# Replacements in a minibinder against an HTH arsR-type domain-containing protein

The target is an HTH arsR-type domain-containing protein from the Patescibacteria group.

Target sequence: METLGKILGNPARIKIMRLFLLNRGKGFKSKDIVQKSRVSSDSVRRELRLLASVNFIKKRSKAYPEWYFNSSFKYAEPFKDLLVRSDSLNKQKLLAHFRHVGRVKLLVVSGAFIKNDDSRVDLLIVGDKLKRGKIEKGIKKLEAEIGAELIYAVFDTKEFIYRLNMYDKLVRDILDYPHEVLVQVKELSTQALKKA

Starting binder sequence: GLTPEEKKFFKKLREQAKKFIEELKNAKPEEREKVFQRFLDVMENFSDYAYKNFNQGVKFIFFVRLFGLIGEFLLLYYELKEAD

Structure prediction before any mutation:
Amino acid sequence: METLGKILGNPARIKIMRLFLLNRGKGFKSKDIVQKSRVSSDSVRRELRLLASVNFIKKRSKAYPEWYFNSSFKYAEPFKDLLVRSDSLNKQKLLAHFRHVGRVKLLVVSGAFIKNDDSRVDLLIVGDKLKRGKIEKGIKKLEAEIGAELIYAVFDTKEFIYRLNMYDKLVRDILDYPHEVLVQVKELSTQALKKA
Amino acid sequence: GLTPEEKKFFKKLREQAKKFIEELKNAKPEEREKVFQRFLDVMENFSDYAYKNFNQGVKFIFFVRLFGLIGEFLLLYYELKEAD
């Protein structure tokens, strides 16, 4: 997100593009865009003109103008994947929030990070000597970057293995659904997890 | 119109984007992320120069052209990723 904002000129533009990509089929007045994006009125006016000039959005009515995402926009899916789905999945940036929280042995992302509607948990952290306060701080920072609340689980290694062996629903909801593993030690390998 | 310096800048931009598209086409699946990151790094350099040195009208032209080049690169990246 930050890099693409620098390339495309400013973060305000990225916020407005996300609004339209997430709300295809909806029309917005300039005032709605100001309110929902928290971008200044002057900036919104400039950005709407610019985005229309590249056919990202269209204007619906001259008398009561609404702006809407152009359904014929050629690059819709690539931009959505880059700006909405994968921005939060920069592994180095995500892992930086949890650098000094203890001995992290397994870190798994799902839900909001991979756009999986079926997942009930967005983040799983398993390890030893985990500092819950520091983990919470990292979660809060990550929530601010994503713009959404995260549902997460934190387990000591023993507790995680116990839950895995007992077919704990929370653990299964993460591991049996689409997910991505960012940290994994050999003792918690994919093979070991499937056998448990 | 664009000055000769500005025309040279946009020619370099177009040439670099074409180069990266070819690199992406020829890259192994495991190398595509590196090509993508290098593309973004180079585009950031062009963007930084343009926004620091060009007047408002030329910045507008730059955005329109950059937006299309990024779009074409991303479309190819997405299509190759789905094929694998």
């Amino acid at each position: 997100m930050e890099t693409l904002g620098k390339i495309l000129g400013n973060p305000a533009r990225i916020k407005i593009m996300r609004l339209f990509l997430l709300n295809r089929g909806k029309g917005f007045k300039s005032k709605d865009i100001v309110q929902k994006s928290r971008v200044s009125s002057d900036s919104v006016r400039r950005e709407l003109r610019l985005l229309a000039s590249v056919n990202f959005i269209k204007k619906r009515s001259k008398a009561y103008p609404e702006w809407y995402f152009n359904s014929s926009f050629k690059y819709a899916e690539p931009f959505k994947d880059l700006l909405v789905r994968s921005d939060s999945l920069n592994k180095q940036k995500l892992l930086a929030h949890f650098r000094h929280v203890g001995r992290v042995k397994l870190l798994v992302v799902s839900g909001a990070f991979i756009k999986n509607d079926d997942s009930r948990v967005d983040l799983l952290i398993v390890g030893d000597k985990l500092k819950r306060g520091k983990i919470e701080k990292g979660i809060k920072k990550l929530e601010a970057e994503i713009g959404a609340e995260l549902i997460y689980a934190v387990f000591d290694t023993k507790e995680f293995i116990y839950r895995l062996n007992m077919y704990d629903k929370l653990v299964r909801d993460i591991l049996d659904y689409p997910h991505e593993v960012l940290v994994q030690v050999k003792e918690l390998s994919t093979q070991a997890l499937k056998k448990a | 119109g664009l000055t000769p310096e500005e025309k040279k800048f946009f020619k370099k931009l177009r040439e670099q984007a074409k180069k990266f598209i070819e690199e992406l086409k020829n890259a192994k699946p495991e190398e595509r992320e590196k090509v993508f990151q290098r593309f973004l790094d180079v585009m950031e350099n062009f963007s930084d120069y343009a926004y620091k040195n060009f007047n408002q009208g030329v910045k507008f032209i730059f955005f329109v052209r950059l937006f299309g080049l990024i779009g074409e690169f991303l479309l190819l990246y997405y299509e190759l990723k789905e094929a694998d």

All structures and effects described here are computed predictions, and none has been confirmed by experiment.

## L40F + Y78M

L40F + Y78M is predicted to be advantageous and becomes the parent sequence. In binder helix 2, F40 rests against target I7, as the leucine does. In helix 3, M78 keeps the tyrosine's contacts with target P78 and D81 and also reaches E77, while binder F36 slips away from target L82. Flexible methionine may follow this surface better, but either replacement could supply the gain.

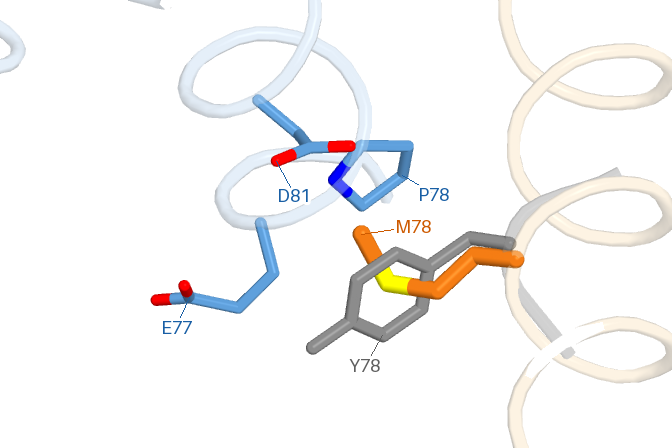
Y78M beside target E77, P78 and D81, with the old side chain in gray, the new one in orange and target residues in blue. Throughout, dashed lines are the polar contacts of just the one model drawn; some don't hold up in repeat predictions, and the text doesn't count them.

## F36Q + E44K

F36Q + E44K is predicted to be tolerated, with no real change, so the parent sequence stays. Binder F36 only grazes target L82, leaving glutamine little to lose. K44 still lies against target I7 and adds T3. The charge reversal may pass because lysine, like glutamate, offers a hydrocarbon stem for packing.

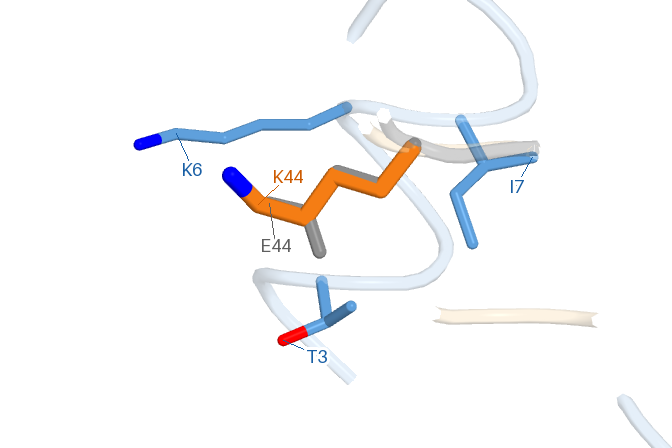
E44K with target T3, K6 and I7.

## F63M + E72M + L75I

The prediction for F63M + E72M + L75I is severely damaging. In the parent sequence, F63 meets target R13, L50 and V54; binder E72 forms a salt bridge with target K74 and a hydrogen bond to Y75; and binder L75 covers target Y75 and P78. The mutant cannot be placed reliably on the target, and the blame cannot be divided among these helix 3 replacements.

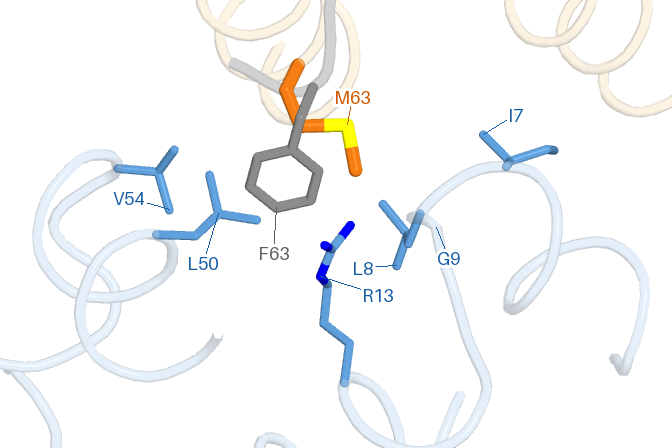
F63M among target I7, L8, G9, R13, L50 and V54.

## G68V + L74I + M78F

G68V + L74I + M78F is predicted to be damaging and is set aside. Binder position 68 still only brushes target Y75, and I74 retains target P78, F79 and L82. Binder F78 keeps target P78 and D81 but loses E77. These small differences explain little, although adding two beta-branched residues might strain helix 3.

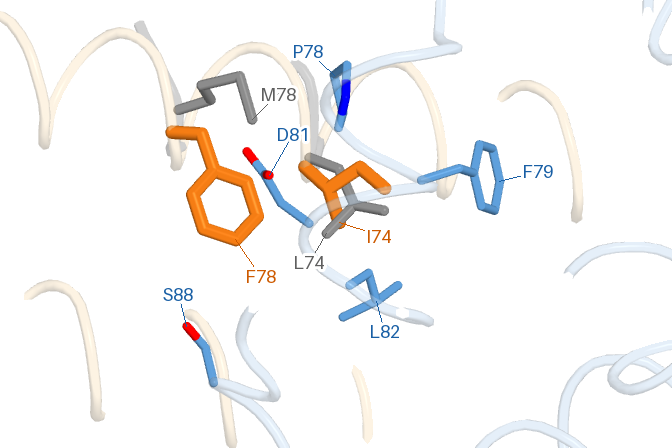
L74I and M78F near target P78, F79, D81, L82 and S88, with the old binder laid onto the new pose.

## V64K + L74Y

V64K + L74Y is predicted to be tolerated, without a gain, and is not kept. Binder K64 maintains the contact with target V54. Binder Y74 gives up target F79 but touches and hydrogen-bonds to D81, which binder M78 no longer reaches. The new polar contact may offset the lost hydrophobic one.

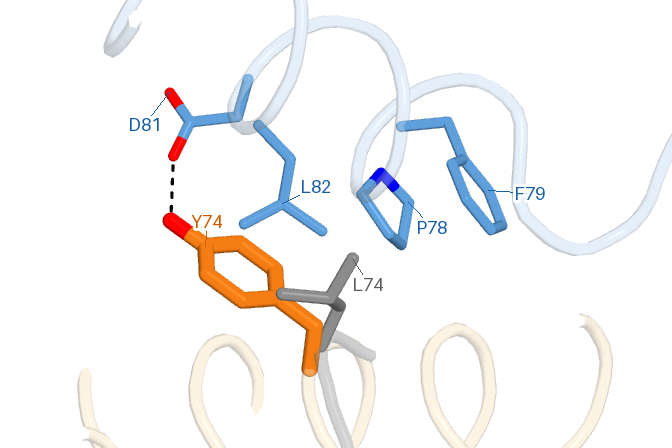
L74Y with target P78, F79, D81 and L82.

## Y51Q + F67K

Y51Q + F67K is predicted to be highly damaging, leaving no dependable model of the complex. In the parent sequence, Y51 lies over target G9, and binder F67 fills a hydrophobic patch of target M17, V54, F73 and F79. Burying a charged lysine there is a plausible cause, though losing the ring at binder position 51 may contribute.

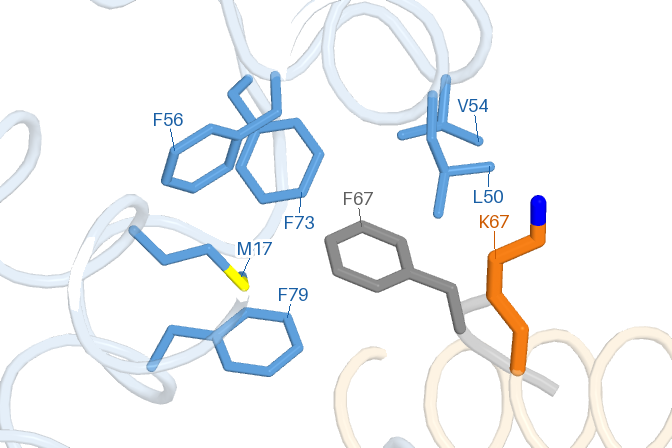
F67K amid target M17, L50, V54, F56, F73 and F79.

## E72I + M78V

A strongly damaging effect is predicted for E72I + M78V, and its placement on the target is uncertain. Isoleucine cannot reproduce the polar bonds from binder E72 to target K74 and Y75. Valine has less reach than methionine toward target E77, P78 and D81. Either loss could matter, as could the weaker helix preference of both new residues.

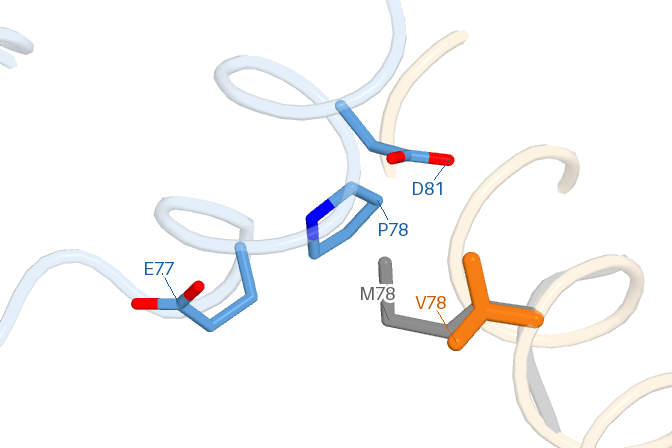
M78V near target E77, P78 and D81, with the mutant laid onto the earlier design's pose.

## F40L + R65F

F40L + R65F is predicted to be tolerated and essentially neutral, so the parent sequence stands. Leucine at binder position 40 touches target I7 just as phenylalanine does, suggesting that either hydrophobic side chain serves. Binder position 65 makes no lasting target contact as arginine or as phenylalanine.

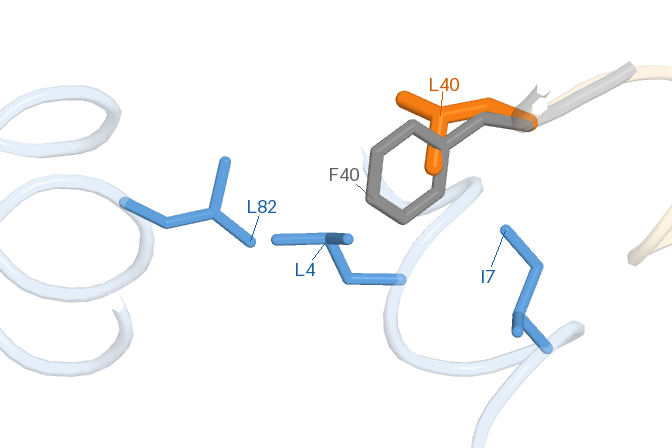
F40L beside target L4, I7 and L82.

## F63M + L74I

The mutant F63M + L74I is predicted to be severely damaging and yields no trustworthy bound arrangement. It removes the ring facing target R13, L50 and V54 and reshapes the side chain facing target P78, F79 and L82. Both F63M mutants so far fare very poorly, which suggests that methionine cannot replace the broad aromatic surface, though neither isolates it.

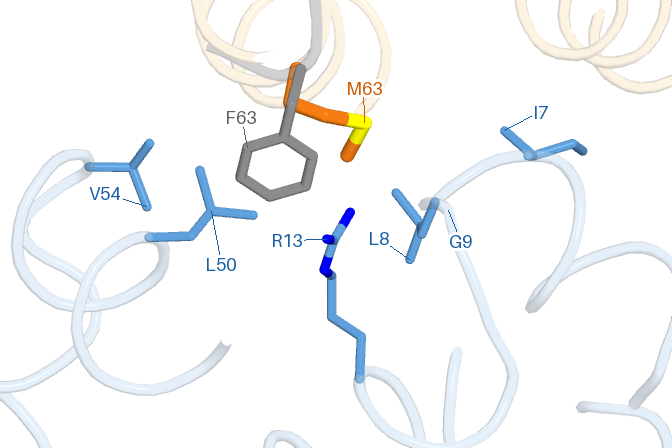
F63M with target I7, L8, G9, R13, L50 and V54 around it.

## S47V + L66I + L74I

S47V + L66I + L74I is predicted to be very damaging, with no reliable docking. Binder S47 hydrogen-bonds to the target backbone at K6 and I7, which valine's side chain cannot do. Binder L66 also leans on target I7, and L74 on target P78, F79 and L82. The missing hydroxyl and the three beta-branched side chains in helices are both possible causes.

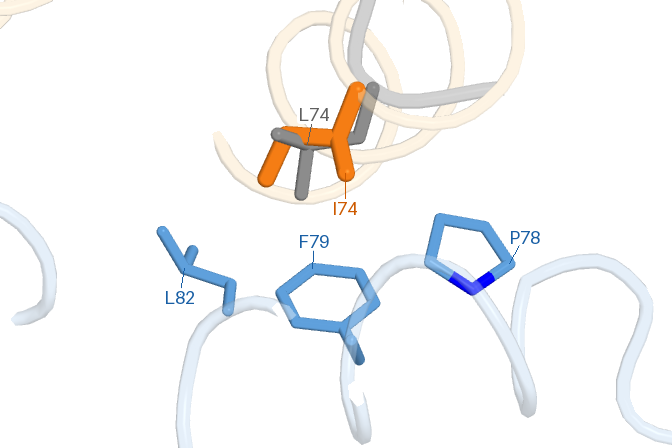
L74I near target P78, F79 and L82, with the mutant superimposed on the earlier design's pose.

## F60D + F67I

F60D + F67I is predicted to be advantageous, and both replacements enter the parent sequence. Binder D60 keeps target L50 but loses S53, while I67 keeps target F73 and F79 but loses M17 and V54. Binder F63 gains target L51, and binder M78 loses target D81. The mostly reduced contacts do not readily explain the gain; perhaps removing two bulky rings lets helix 3 settle better.

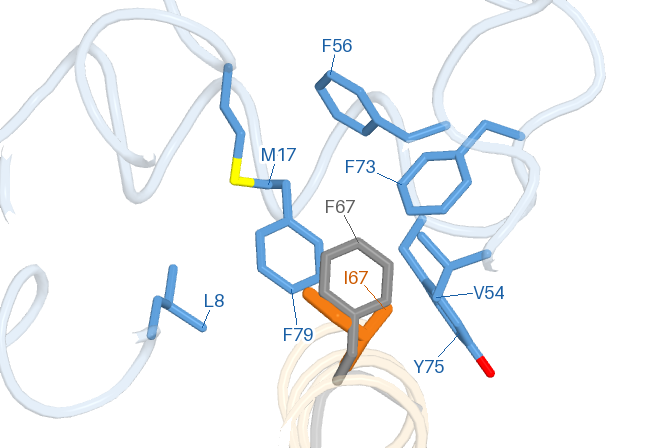
F67I among target L8, M17, V54, F56, F73, Y75 and F79.

## D60W + L66Y + L75Y

For D60W + L66Y + L75Y the predicted effect is severely damaging, and no convincing complex emerges. In the parent sequence, D60 touches target L50, L66 touches target I7, and L75 sits against target K74, Y75 and P78. Large aromatic side chains at all three sites may crowd the binder's helix away from the target.

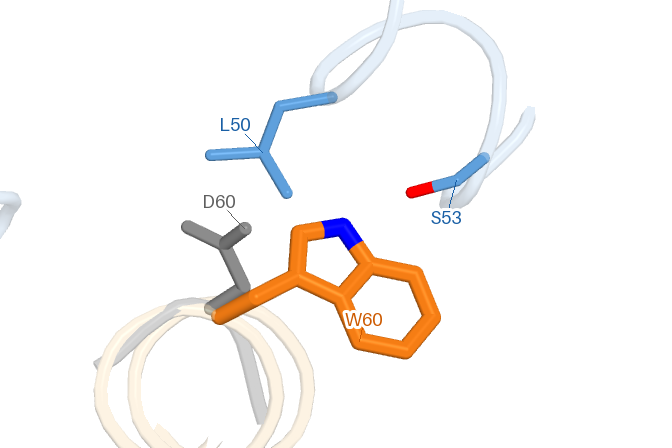
D60W by target L50 and S53, with the mutant laid onto the earlier design's pose.

## F40L + M78Y

F40L + M78Y is predicted to be tolerated, changing little, and is not adopted. Binder L40 holds target I7 but loses L82, and Y78 trades target E77 for D81. Elsewhere, binder E44 gains a salt bridge with target K6, and binder I67 reaches target Y75. This mutant undoes the first pair of replacements, so their benefit appears to depend on the surrounding sequence.

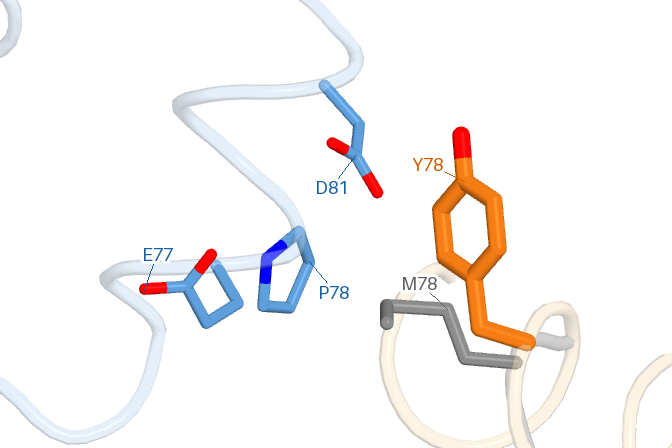
M78Y with target E77, P78 and D81.

## E44D + E72D

Shortening two acidic side chains with E44D + E72D is predicted to be tolerated, and the parent sequence is unchanged. Binder D44 still touches target I7. Binder D72 preserves the salt bridge to target K74, along with the hydrogen bond and packing against Y75. The carboxylate seems to matter more here than the length of its stem.

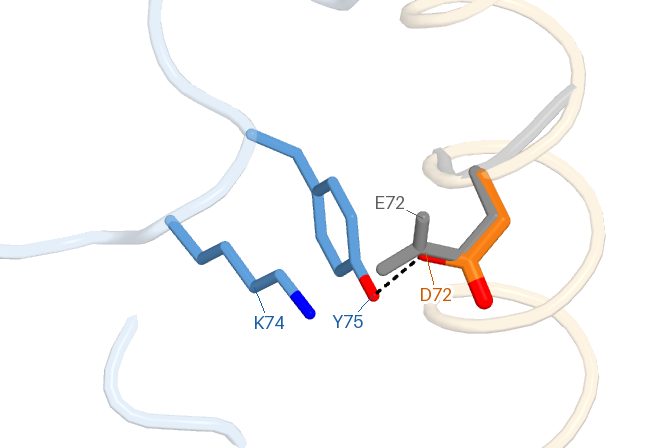
E72D beside target K74 and Y75, with the old binder superimposed on the new pose.

## Y51I + E72M

Y51I + E72M is predicted to be damaging. Binder position 51 shifts from target G9 to K6, and binder S47 gains a hydrogen bond to the backbone of that lysine. Binder M72 still rests on target Y75 but loses both the hydrogen bond to it and the salt bridge to K74. This fits a need for an acid at position 72, although Y51I may share the blame.

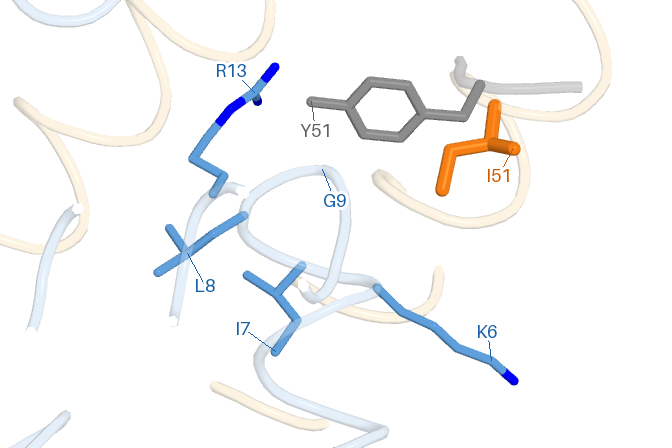
Y51I near target K6, I7, L8, G9 and R13.

## F36K + I61P + I70L

F36K + I61P + I70L is predicted to be tolerated, with no net effect, and is not carried forward. Binder K36 and P61 make no persistent target contact, and proline may be acceptable because it falls early in helix 3. Binder L70 keeps target F79. Binder E44 and S47 gain polar bonds to target K6, possibly balancing lost packing of binder E44, F63 and L74 against target I7, L8 and P78, respectively.

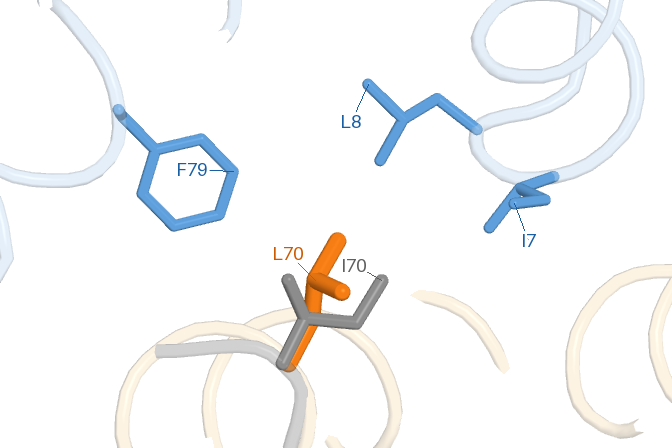
I70L with target I7, L8 and F79.

## D48E + V64A + I70L

An advantageous effect is predicted for D48E + V64A + I70L, which becomes the parent sequence. Binder E48 just reaches target K6, A64 largely withdraws from target V54, and L70 stays on target F79. Binder E44 now touches target K6 and binder Y51 hydrogen-bonds to the backbone of target L8, while binder F63 loses its contact with that leucine. A subtle repositioning may explain the gain; I70L, present in the preceding neutral mutant too, cannot be credited alone.

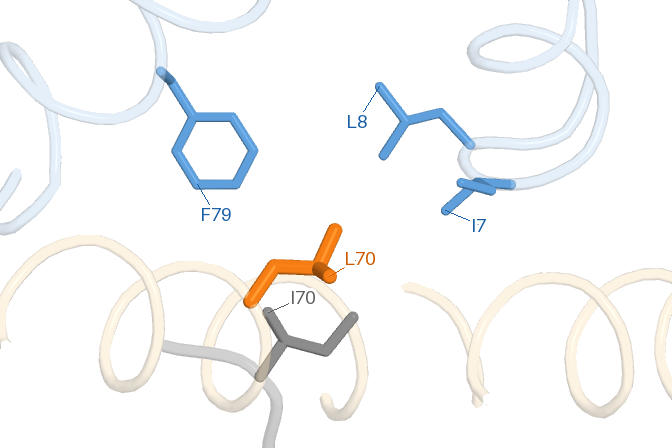
I70L alongside target I7, L8 and F79.

## F40P + L70I

F40P + L70I is predicted to be damaging and is discarded. Binder F40 spans target I7 and L82, whereas proline scarcely reaches I7. Binder position 70 contacts target F79 either way. Proline is the likelier cause, since it removes packing and may distort helix 2, but the replacements are not separated.

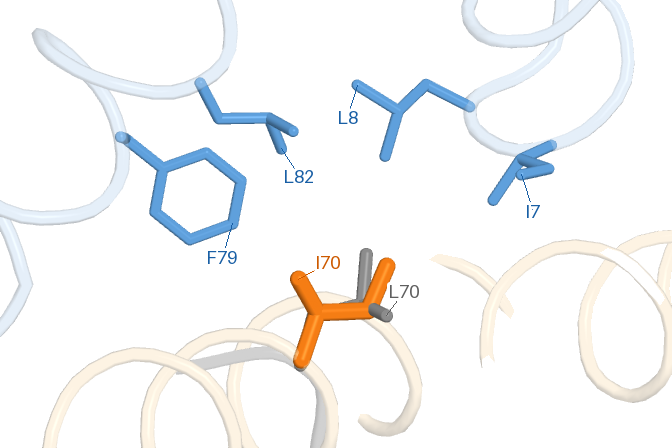
L70I near target I7, L8, F79 and L82.

## L40F + D48E + F60D + V64A + F67I + I70L + Y78M

The best design overall carries these seven replacements. Together they are predicted to be strongly advantageous over the starting binder, and the interface is modelled with confidence.

Final binder sequence: GLTPEEKKFFKKLREQAKKFIEELKNAKPEEREKVFQRFFDVMENFSEYAYKNFNQGVKDIFFARLIGLLGEFLLLYMELKEAD

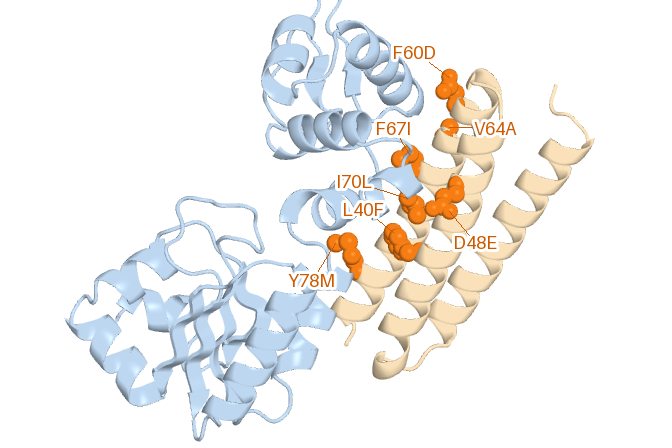
The whole final complex, with the target in pale blue, the binder in pale orange and side chains that differ from the start as orange spheres.

The predictions favor a mostly hydrophobic face on binder helices 2 and 3, edged with polar bonds. On helix 2, phenylalanine or leucine at position 40 covers target I7, while binder S47 and Y51 hydrogen-bond to the target backbone at I7 and L8. Binder E44 pairs with target K6, although its charge appears dispensable.

On helix 3, they favor aromatic F63 against target R13, L50, L51 and V54, and an acid at binder position 72 for target K74 and Y75. Aliphatic side chains supply most of the rest: L66 on target I7 and L8, I67 and L70 around target F79, and L74, L75 and M78 around target P78. Binder positions 60 and 64 accept small residues, and 74 and 78 accept tyrosine.

The replacements to avoid, all inferred from combined mutants, are those that remove the ring at binder position 63, the acid at 72, the serine at 47 or the tyrosine at 51. The predictions also disfavor lysine at 67, proline at 40, isoleucine at 74, and large aromatics introduced together at 60, 66 and 75.